# Antibody edits against a bacterial cold-shock protein

The antibody Fv in this study covers a mixed surface on a bacterial cold-shock protein: aromatic side chains on β-strands, a short helix beside them, and a loop carrying both acidic and basic residues. Nothing here is measured in a laboratory, and all structures and binding outcomes are computed predictions.

Target sequence: MSQGTVKWFNPAKGYGFITPDEGGTDVFVHFSALDASLTRNGERNLAEGQRVEFQIISGQKGPQAEQVQLV

Starting design: VH: EVQLVQSGAEVKKPGSSVKVSCKASGGTSDNYIISWVRQAPGQGLEWMGGILPILDKTNYAQKFQGRVTITADESTSTAYMELSSLRSEDTAVYYCARISFKGTRLYKESWGQGTLVTVSS VL: NFMLTQPHSVSESPGKTVTISCTRSSGSIGKDEVYWYQQRPGSAPTTVIYRDDERPSGVPDRFSGSIDSSSNSASLTISGLKTEDEADYYCQSLGGNVISKVFGGGTKLTVL

In silico complex, binder last:
């Protein structure tokens, strides 16, 4: 599991990016990768600056986050 | 309103595989998830797995991991579920269900009519 | 991993109100969104409640959903019961992510 900080997340589009602590390219995150612990007002969301744990997998458009949860 | 039409009933022998199709019509969004759910005679609903086609992302129930493969062909608006190594206990009606989303908001699910798969010696 | 437990059957007279419970075995019921499906004999399921308490277009307002954190359960309430409401009802929760699902065992509603 990697750790990082949410760079930005657009709830209207359902995706954003995480800056990994280890460095490297920012990692794409889609709301479908978010754990239930990230549910607010019935919707799974992230906010800029939020600290998260995640796995990085290869996606269609580069690395993407999976199993995203609060640290 | 999305309408889901599944392929017809199948009779299979133990040890074989089945592939059920689920074609969507009336929907225009790329933002949806397809679930496969089965119901053995007289039993409840059992989730098998699902796919988010826009990301080619699948999740399977642990019980079916290794035997089920779920795919989608967005050009034909069709999803598929293939179950291998069939046993008599796999006799069930197999449903597809589709949920649309916008942003982070999920909406109601639409269900296909079901496909009876009978596994007999 | 968690289970959703429903009563096996409930019955009530036309015009009355029933509540079908859906109790989550571990973790908070409010953690994952709950859906309710109606399945009439010989038919595919149809959605009557999504996202805990939302009704799809075409579902009568006598159907309602709720969450009770103190009993760790979701409920489907049907008021003004009609004979056409006789069906099996299933609760379903998201299973820790938006693709995975957990179904309750189902409840047979008889309208006498």
């Amino acid at each position: 599991m990697s750790q990082g900080t949410v760079k930005w997340f657009n709830p209207a589009k359902g995706y954003g990016f995480i800056t990994p602590d280890e460095g490297g390219t920012d990692v794409f995150v889609h709301f479908s990768a978010l754990d239930a612990s990230l549910t607010r007002n019935g919707e799974r969301n992230l906010a800029e600056g939020q600290r998260v744990e995640f796995q990085i997998i290869s996606g269609q458009k580069g690395p993407q986050a999976e199993q995203v949860q609060l640290v | 309103e999305v309408q889901l039409v599944q392929s017809g009933a199948e009779v299979k022998k133990p040890g074989s595989s089945v592939k059920v199709s689920c074609k969507a019509s009336g929907g225009t969004s790329d933002n949806y998830i397809i679930s496969w759910v089965r119901q053995a005679p007289g039993q409840g609903l059992e989730w098998m797995g699902g796919i988010l086609p826009i990301l080619d992302k699948t999740n399977y129930a642990q019980k079916f991991q290794g035997r089920v493969t779920i795919t989608a062909d967005e050009s034909t608006s069709t999803a598929y579920m293939e179950l291998s190594s069939l046993r008599s206990e796999d006799t069930a009606v197999y449903y597809c269900a589709r949920i649309s989303f916008k942003g982070t908001r999920l909406y109601k699910e639409s269900w296909g009519q079901g496909t009876l798969v009978t596994v007999s010696s | 991993n968690f289970m959703l437990t429903q009563p096996h059957s409930v019955s009530e007279s036309p015009g009355k109100t029933v509540t079908i419970s859906c109790t989550r075995s571990s973790g908070s019921i409010g953690k994952d969104e709950v859906y309710w499906y109606q399945q009439r004999p010989g038919s595919a399921p149809t959605t009557v409640i999504y996202r805990d308490d939302e009704r799809p277009s075409g579902v009568p307002d006598r159907f309602s959903g709720s969450i009770d954190s103190s009993s760790n359960s979701a409920s489907l309430t049907i008021s003004g019961l009609k004979t056409e409401d006789e069906a099996d009802y299933y609760c379903q929760s998201l299973g820790g992510n938006v693709i995975s699902k957990v179904f309750g065992g189902g409840t047979k509603l008889t309208v006498l």

Binder residues carry the prefix H: for the heavy chain or L: for the light chain, and residues without a prefix belong to the target. Numbering is sequential along each chain and follows no antibody scheme. Each mutant is made from, and compared with, the best design so far, called the incumbent.

## 1. L:K31A

What happens when L:K31A trims a CDR-L1 lysine to alanine?

Result: Predicted binding is essentially unchanged, and the starting design remains the incumbent. The lysine only grazes the target loop at A36, S37 and T39, and alanine still brushes A36 and T39. Elsewhere, L:V98 loses its packing against R44. The long, charged side chain appears to contribute little at this stage.

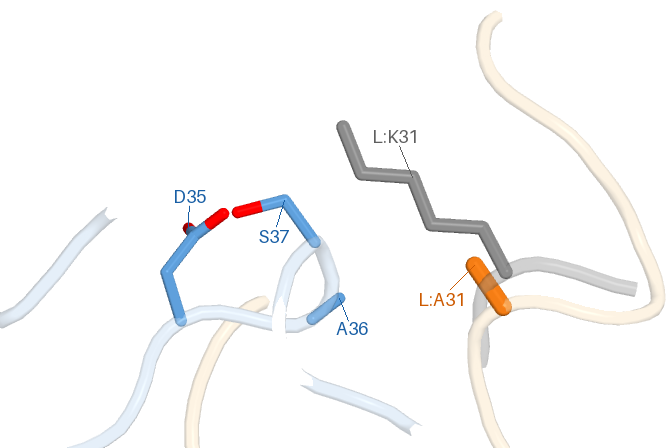
L:K31A is shown near D35, A36 and S37, with the old side chain gray, the new one orange and target residues blue. Only one of the repeated predictions is pictured each time, with dashes for its possible hydrogen bonds; the text follows the consensus of the predictions, so the two can differ.

## 2. H:K57L

How does the design fare when H:K57L replaces a CDR-H2 lysine with hydrophobic leucine?

Result: The mutant is predicted to bind worse and is dropped. The lysine hydrogen-bonds to S32 in the short helix, including its backbone, and lies against E66, with which it forms a salt bridge. Leucine's side chain offers neither hydrogen bonds nor charge. That probably accounts for the loss, although the mutant has no reliable modelled pose to confirm it.

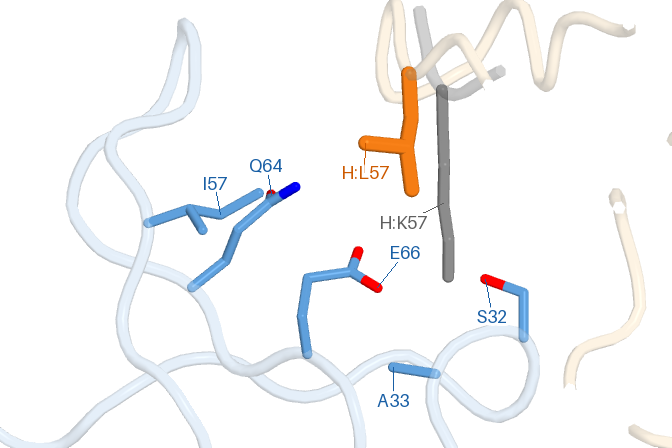
H:K57L is shown with target residues S32, A33, Q64 and E66.

## 3. H:K57N

What does H:K57N do by putting a short, polar amide at the same position?

Result: Predicted binding is weaker, so the lysine stays. The mutant cannot be placed on the target with confidence, leaving its contacts unknown. Asparagine can donate hydrogen bonds, but it is neutral and may be too short to span S32 and E66 as lysine does.

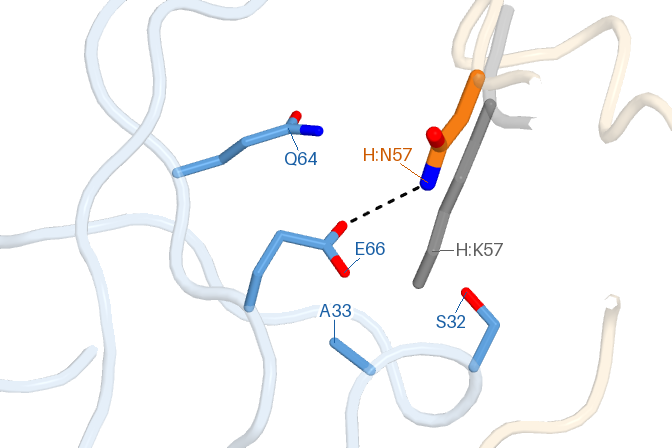
H:K57N appears alongside S32, A33, Q64 and E66.

## 4. H:K57Q

How does the longer amide of H:K57Q compare with the lysine?

Result: It comes out behind in the prediction and is set aside, again without a trustworthy pose. Glutamine has more reach than asparagine but still cannot form a salt bridge with E66. Since leucine, asparagine and glutamine all fall short, the likely requirement is a positive charge on a long side chain.

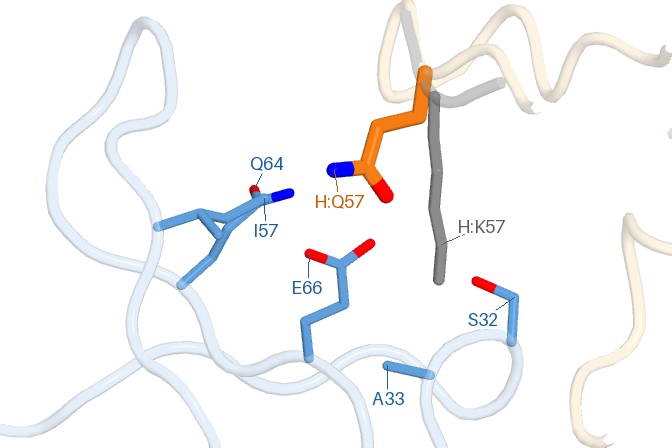
H:K57Q is drawn with S32, A33, Q64 and E66.

## 5. H:T104P

What follows when H:T104P puts proline into CDR-H3?

Result: The edit brings a predicted loss and is not kept. The threonine nestles against F9, F31 and R44, hydrogen-bonds to E43, and makes a main-chain hydrogen bond with the backbone of P11. Proline lacks the amide hydrogen needed for that backbone bond and also restricts the loop's shape. Either could matter, but the mutant's pose is too uncertain to tell.

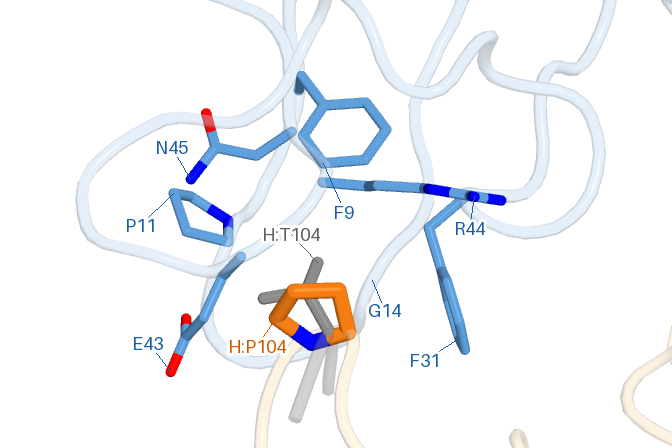
H:T104P is shown among F9, P11, F31, E43 and R44.

## 6. H:F101Y and H:T104V

In CDR-H3, H:F101Y adds a hydroxyl to an aromatic ring, while H:T104V exchanges a hydroxyl for a methyl group. What is their joint effect?

Result: Predicted binding is improved, and the double mutant becomes the incumbent. H:Y101 rests on H30 and F31, as the phenylalanine does. H:V104 retains the contacts with F9 and F31 and the backbone bond to P11. It gives up the E43 hydrogen bond and the R44 contact, and packs against P11 and E43 instead. Elsewhere, L:E33 meets G42, and H:R105 stops packing against E43.

Valine has threonine's branched shape without its polarity, which plausibly suits a patch of phenylalanines and proline. Neither edit is tested alone, however, so the credit belongs to the pair.

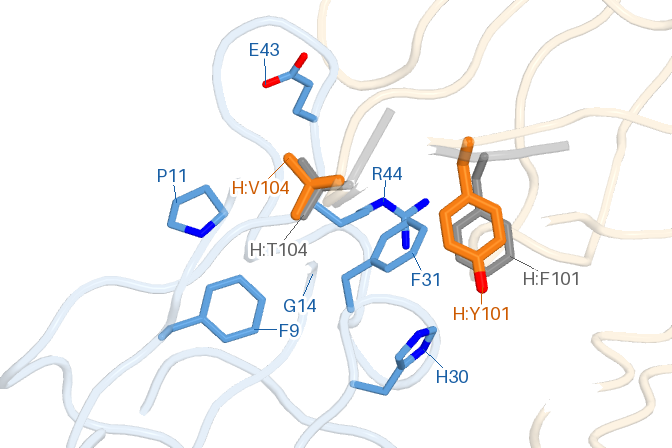
H:F101Y and H:T104V are shown with F9, P11, H30, F31, E43 and R44.

## 7. H:L52N and L:N97F

How does the design respond when H:L52N makes a CDR-H2 position polar and L:N97F makes a CDR-L3 position aromatic?

Result: Predicted binding is far weaker, and both edits are discarded. In the incumbent, H:L52 lightly touches H30 and S32, while L:N97 skims S32, L34 and R44. No dependable pose emerges for the mutant. Asparagine may remove useful hydrophobic bulk, or phenylalanine may crowd the region around the helix, but the two effects cannot be separated.

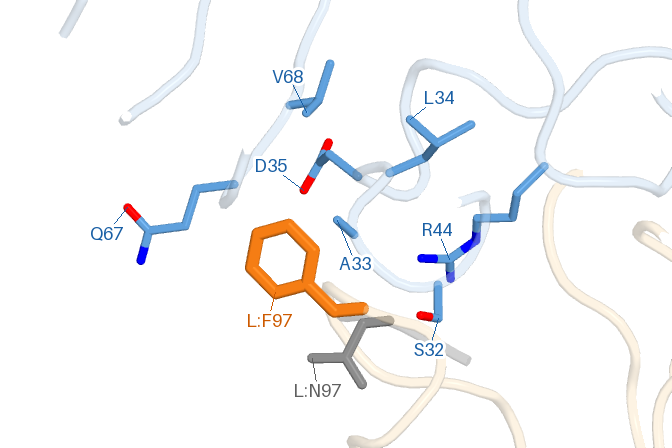
L:N97F is drawn with S32, A33, L34, D35 and R44.

## 8. L:G96S

What changes when L:G96S gives a CDR-L3 glycine a small polar side chain?

Result: The mutant comes out ahead in the prediction and takes over as the incumbent. Serine keeps glycine's backbone hydrogen bond to R44, and the differences lie elsewhere. H:L55 now reaches F28, H:V104 reaches N45 and L:K31 settles against T39, while L:R51 loses its salt bridge with E43. Serine may steady the loop and adjust how the Fv sits, though its own contacts do not explain the gain.

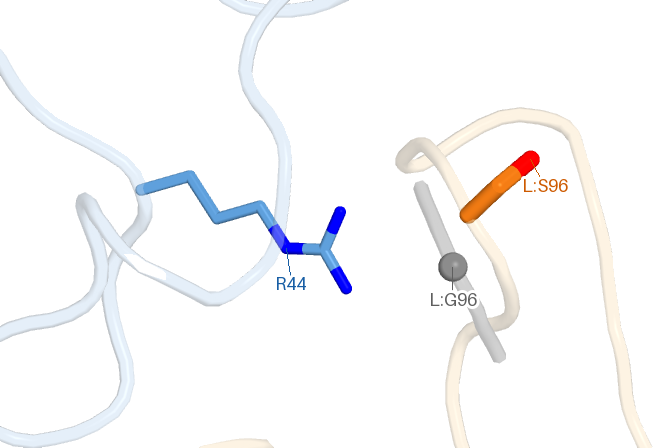
L:G96S is shown beside target residue R44.

## 9. H:L55I

H:L55I swaps a CDR-H2 leucine for its isomer. How do the two compare?

Result: The mutant is predicted to bind far worse, so leucine is retained. Leucine lies against both F28 and H30 on the target's strand, whereas isoleucine holds only H30. The packing of L:K31 on T39 also disappears. Branching closer to the backbone may fit this aromatic surface poorly, although these modest contact changes do not fully explain so large a drop.

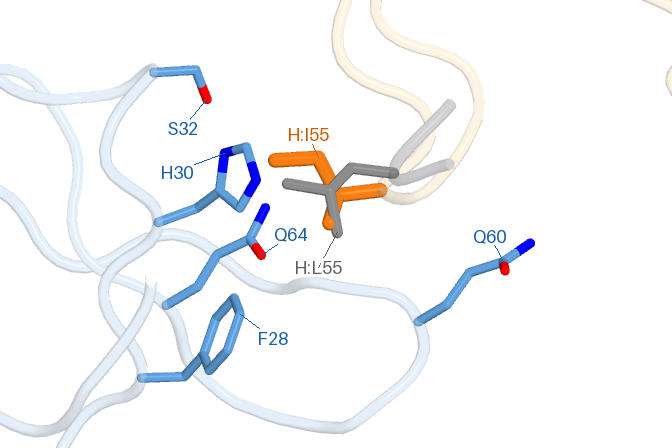
H:L55I appears with F28, H30, S32, Q60 and Q64.

## 10. H:L52W

What is the effect of H:L52W, which puts tryptophan into CDR-H2?

Result: There is a large predicted loss, and the incumbent stands. In that design the leucine sits against H30, while the mutant yields no pose reliable enough to read. A reasonable inference is that the bulky indole ring does not fit the space beside H30.

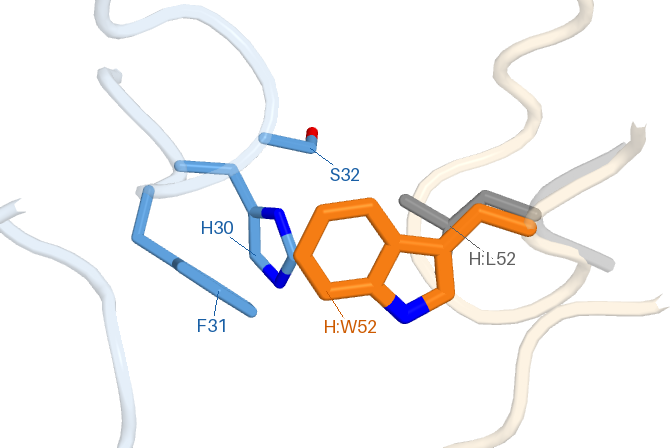
H:L52W is laid onto the earlier design's pose, with H30, F31 and S32 drawn.

## 11. H:L55E

How does the interface respond when H:L55E introduces a negative charge into CDR-H2?

Result: Predicted binding is reduced, and the edit is left behind. Glutamate preserves the packing against F28 and H30 and even adds a salt bridge with K61, so the contacts alone do not explain the loss. Partly burying a carboxylate against aromatic rings may cost more than the new ion pair returns.

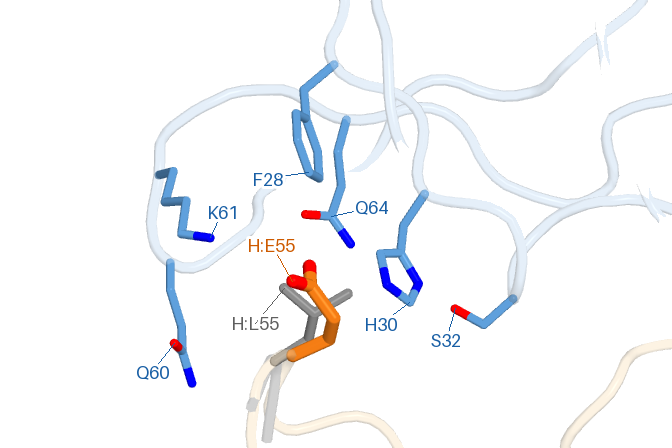
H:L55E is shown with F28, H30, Q60 and K61.

## 12. H:V104S

What happens when H:V104S makes this CDR-H3 side chain smaller and polar?

Result: The mutant comes out far behind in the prediction, and valine stays. Valine touches F9, P11, F31, E43 and N45. Serine packs only against F31 and hydrogen-bonds to N45, and the backbone bond to P11 is gone. Farther away, H:D56 gains contact with Q60, but L:K31 loses its T39 packing, and L:G95 and L:S96 lose their backbone bonds to R44.

Threonine also carries a hydroxyl and is accommodated here, so the likelier problem is the loss of branched bulk that seats the loop.

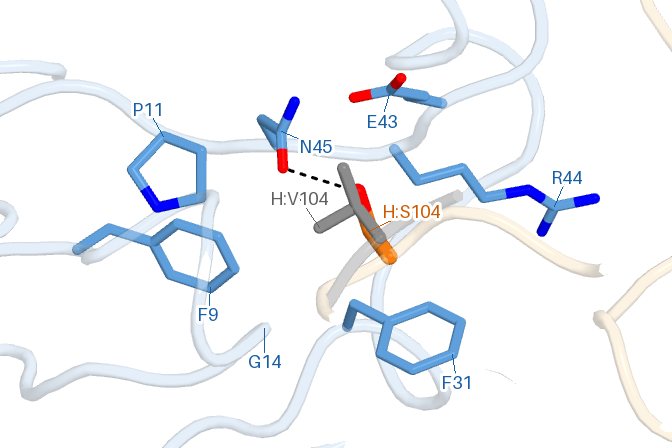
H:V104S is drawn among F9, P11, F31, E43, R44 and N45.

## 13. L:E33K

What does reversing a CDR-L1 charge with L:E33K do?

Result: Predicted binding is much stronger, making this mutant the incumbent. Lysine packs against G42 just as glutamate does, but the salt bridge between L:R51 and E43 returns. The explanation is probably electrostatic. Glutamate beside G42 may repel the neighbouring E43 or compete for L:R51, whereas lysine would complement that acidic spot.

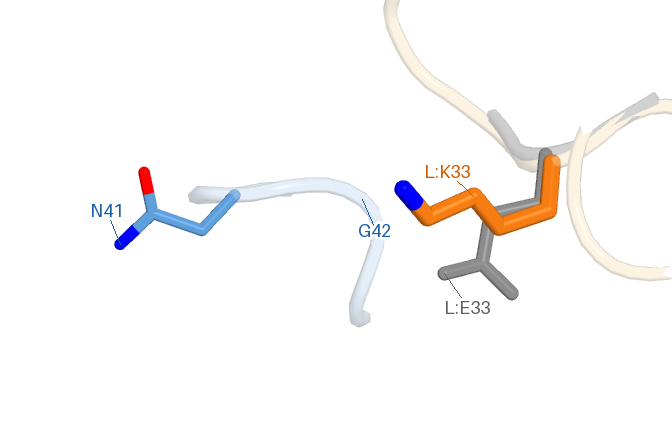
L:E33K is shown next to N41 and G42.

## 14. H:L52V

How does the design fare when H:L52V shortens this hydrophobic CDR-H2 side chain?

Result: The prediction is about level, so the incumbent keeps its leucine. Both residues make only glancing contact with H30 and S32. H:Y101 gains a hydrogen bond to H30, while S32 gains a backbone bond with L:V98 and packing from L:I99. In exchange, H:K57 loses its bond to the S32 backbone, and H:V104 loses its packing on P11. These shifts appear to cancel out.

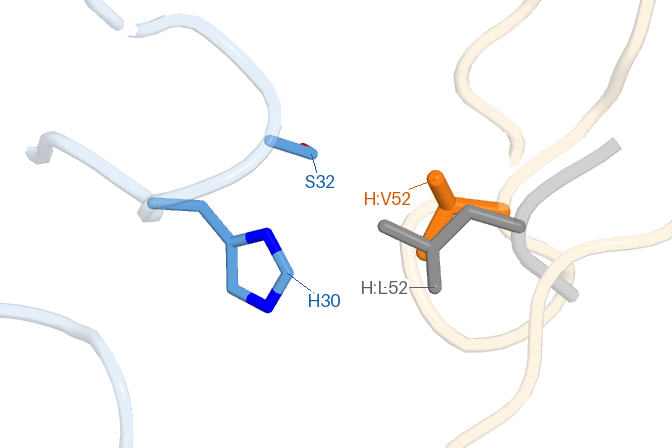
H:L52V appears beside H30 and S32.

## 15. L:K31R

What comes of L:K31R, which exchanges one basic CDR-L1 residue for another?

Result: Predicted binding is about the same, and the edit is not adopted. Arginine keeps lysine's contact with T39 and adds A36, while H:L55 loses its packing against F28. Together with the earlier alanine mutant, this suggests a tolerant position. It also hints that losing the F28 contact is not enough to explain the large predicted loss with H:L55I.

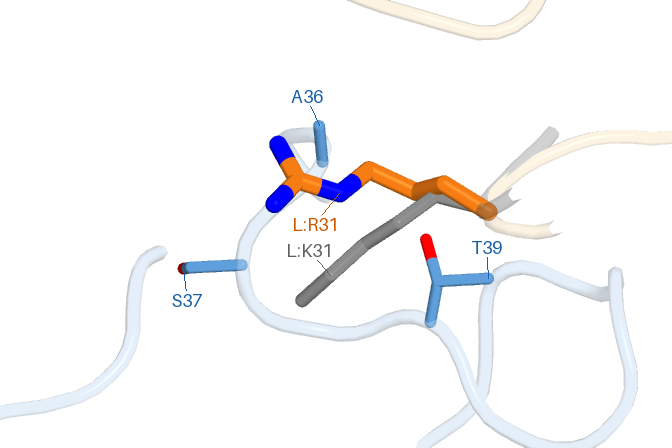
L:K31R is drawn with A36, S37 and T39.

## The final design

The best design overall is mutant 13, which carries H:F101Y, H:T104V, L:G96S and L:E33K. It is predicted to bind far better than the starting design, and its interface is modelled with confidence.

Final sequence: VH: EVQLVQSGAEVKKPGSSVKVSCKASGGTSDNYIISWVRQAPGQGLEWMGGILPILDKTNYAQKFQGRVTITADESTSTAYMELSSLRSEDTAVYYCARISYKGVRLYKESWGQGTLVTVSS VL: NFMLTQPHSVSESPGKTVTISCTRSSGSIGKDKVYWYQQRPGSAPTTVIYRDDERPSGVPDRFSGSIDSSSNSASLTISGLKTEDEADYYCQSLGSNVISKVFGGGTKLTVL

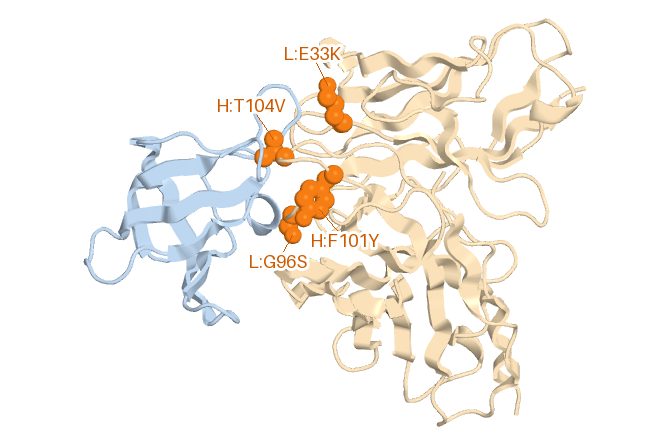
The whole final complex is shown with the target pale blue, the binder pale orange and the side chains that differ from the start as orange spheres.

## What this target wants from a binder

The predictions favor closely fitted, mostly hydrophobic side chains over the target's aromatic surface. H:104 suits a small branched residue that fills the space by F9, P11 and F31 and can donate a backbone hydrogen bond to P11. Valine there, paired with tyrosine at H:101 against F31, is the best combination tried. Over F28 and H30, leucine is preferred at H:55.

Around this core, the predictions favor complementary charges: H:K57 for E66 and the nearby S32, H:R105 and L:R51 for E43, and L:D32 for R44. Beside G42, lysine at L:33 is strongly preferred to glutamate. CDR-L3 holds R44 through the backbones of L:G95 and L:S96 and the side chains of L:L94 and L:V98, with serine favored over glycine at L:96.

L:31 tolerates alanine or arginine, and H:52 tolerates valine. The predictions argue against neutral replacements for H:K57, proline or serine at H:104, isoleucine or glutamate at H:55, tryptophan at H:52, and the combination of H:L52N with L:N97F.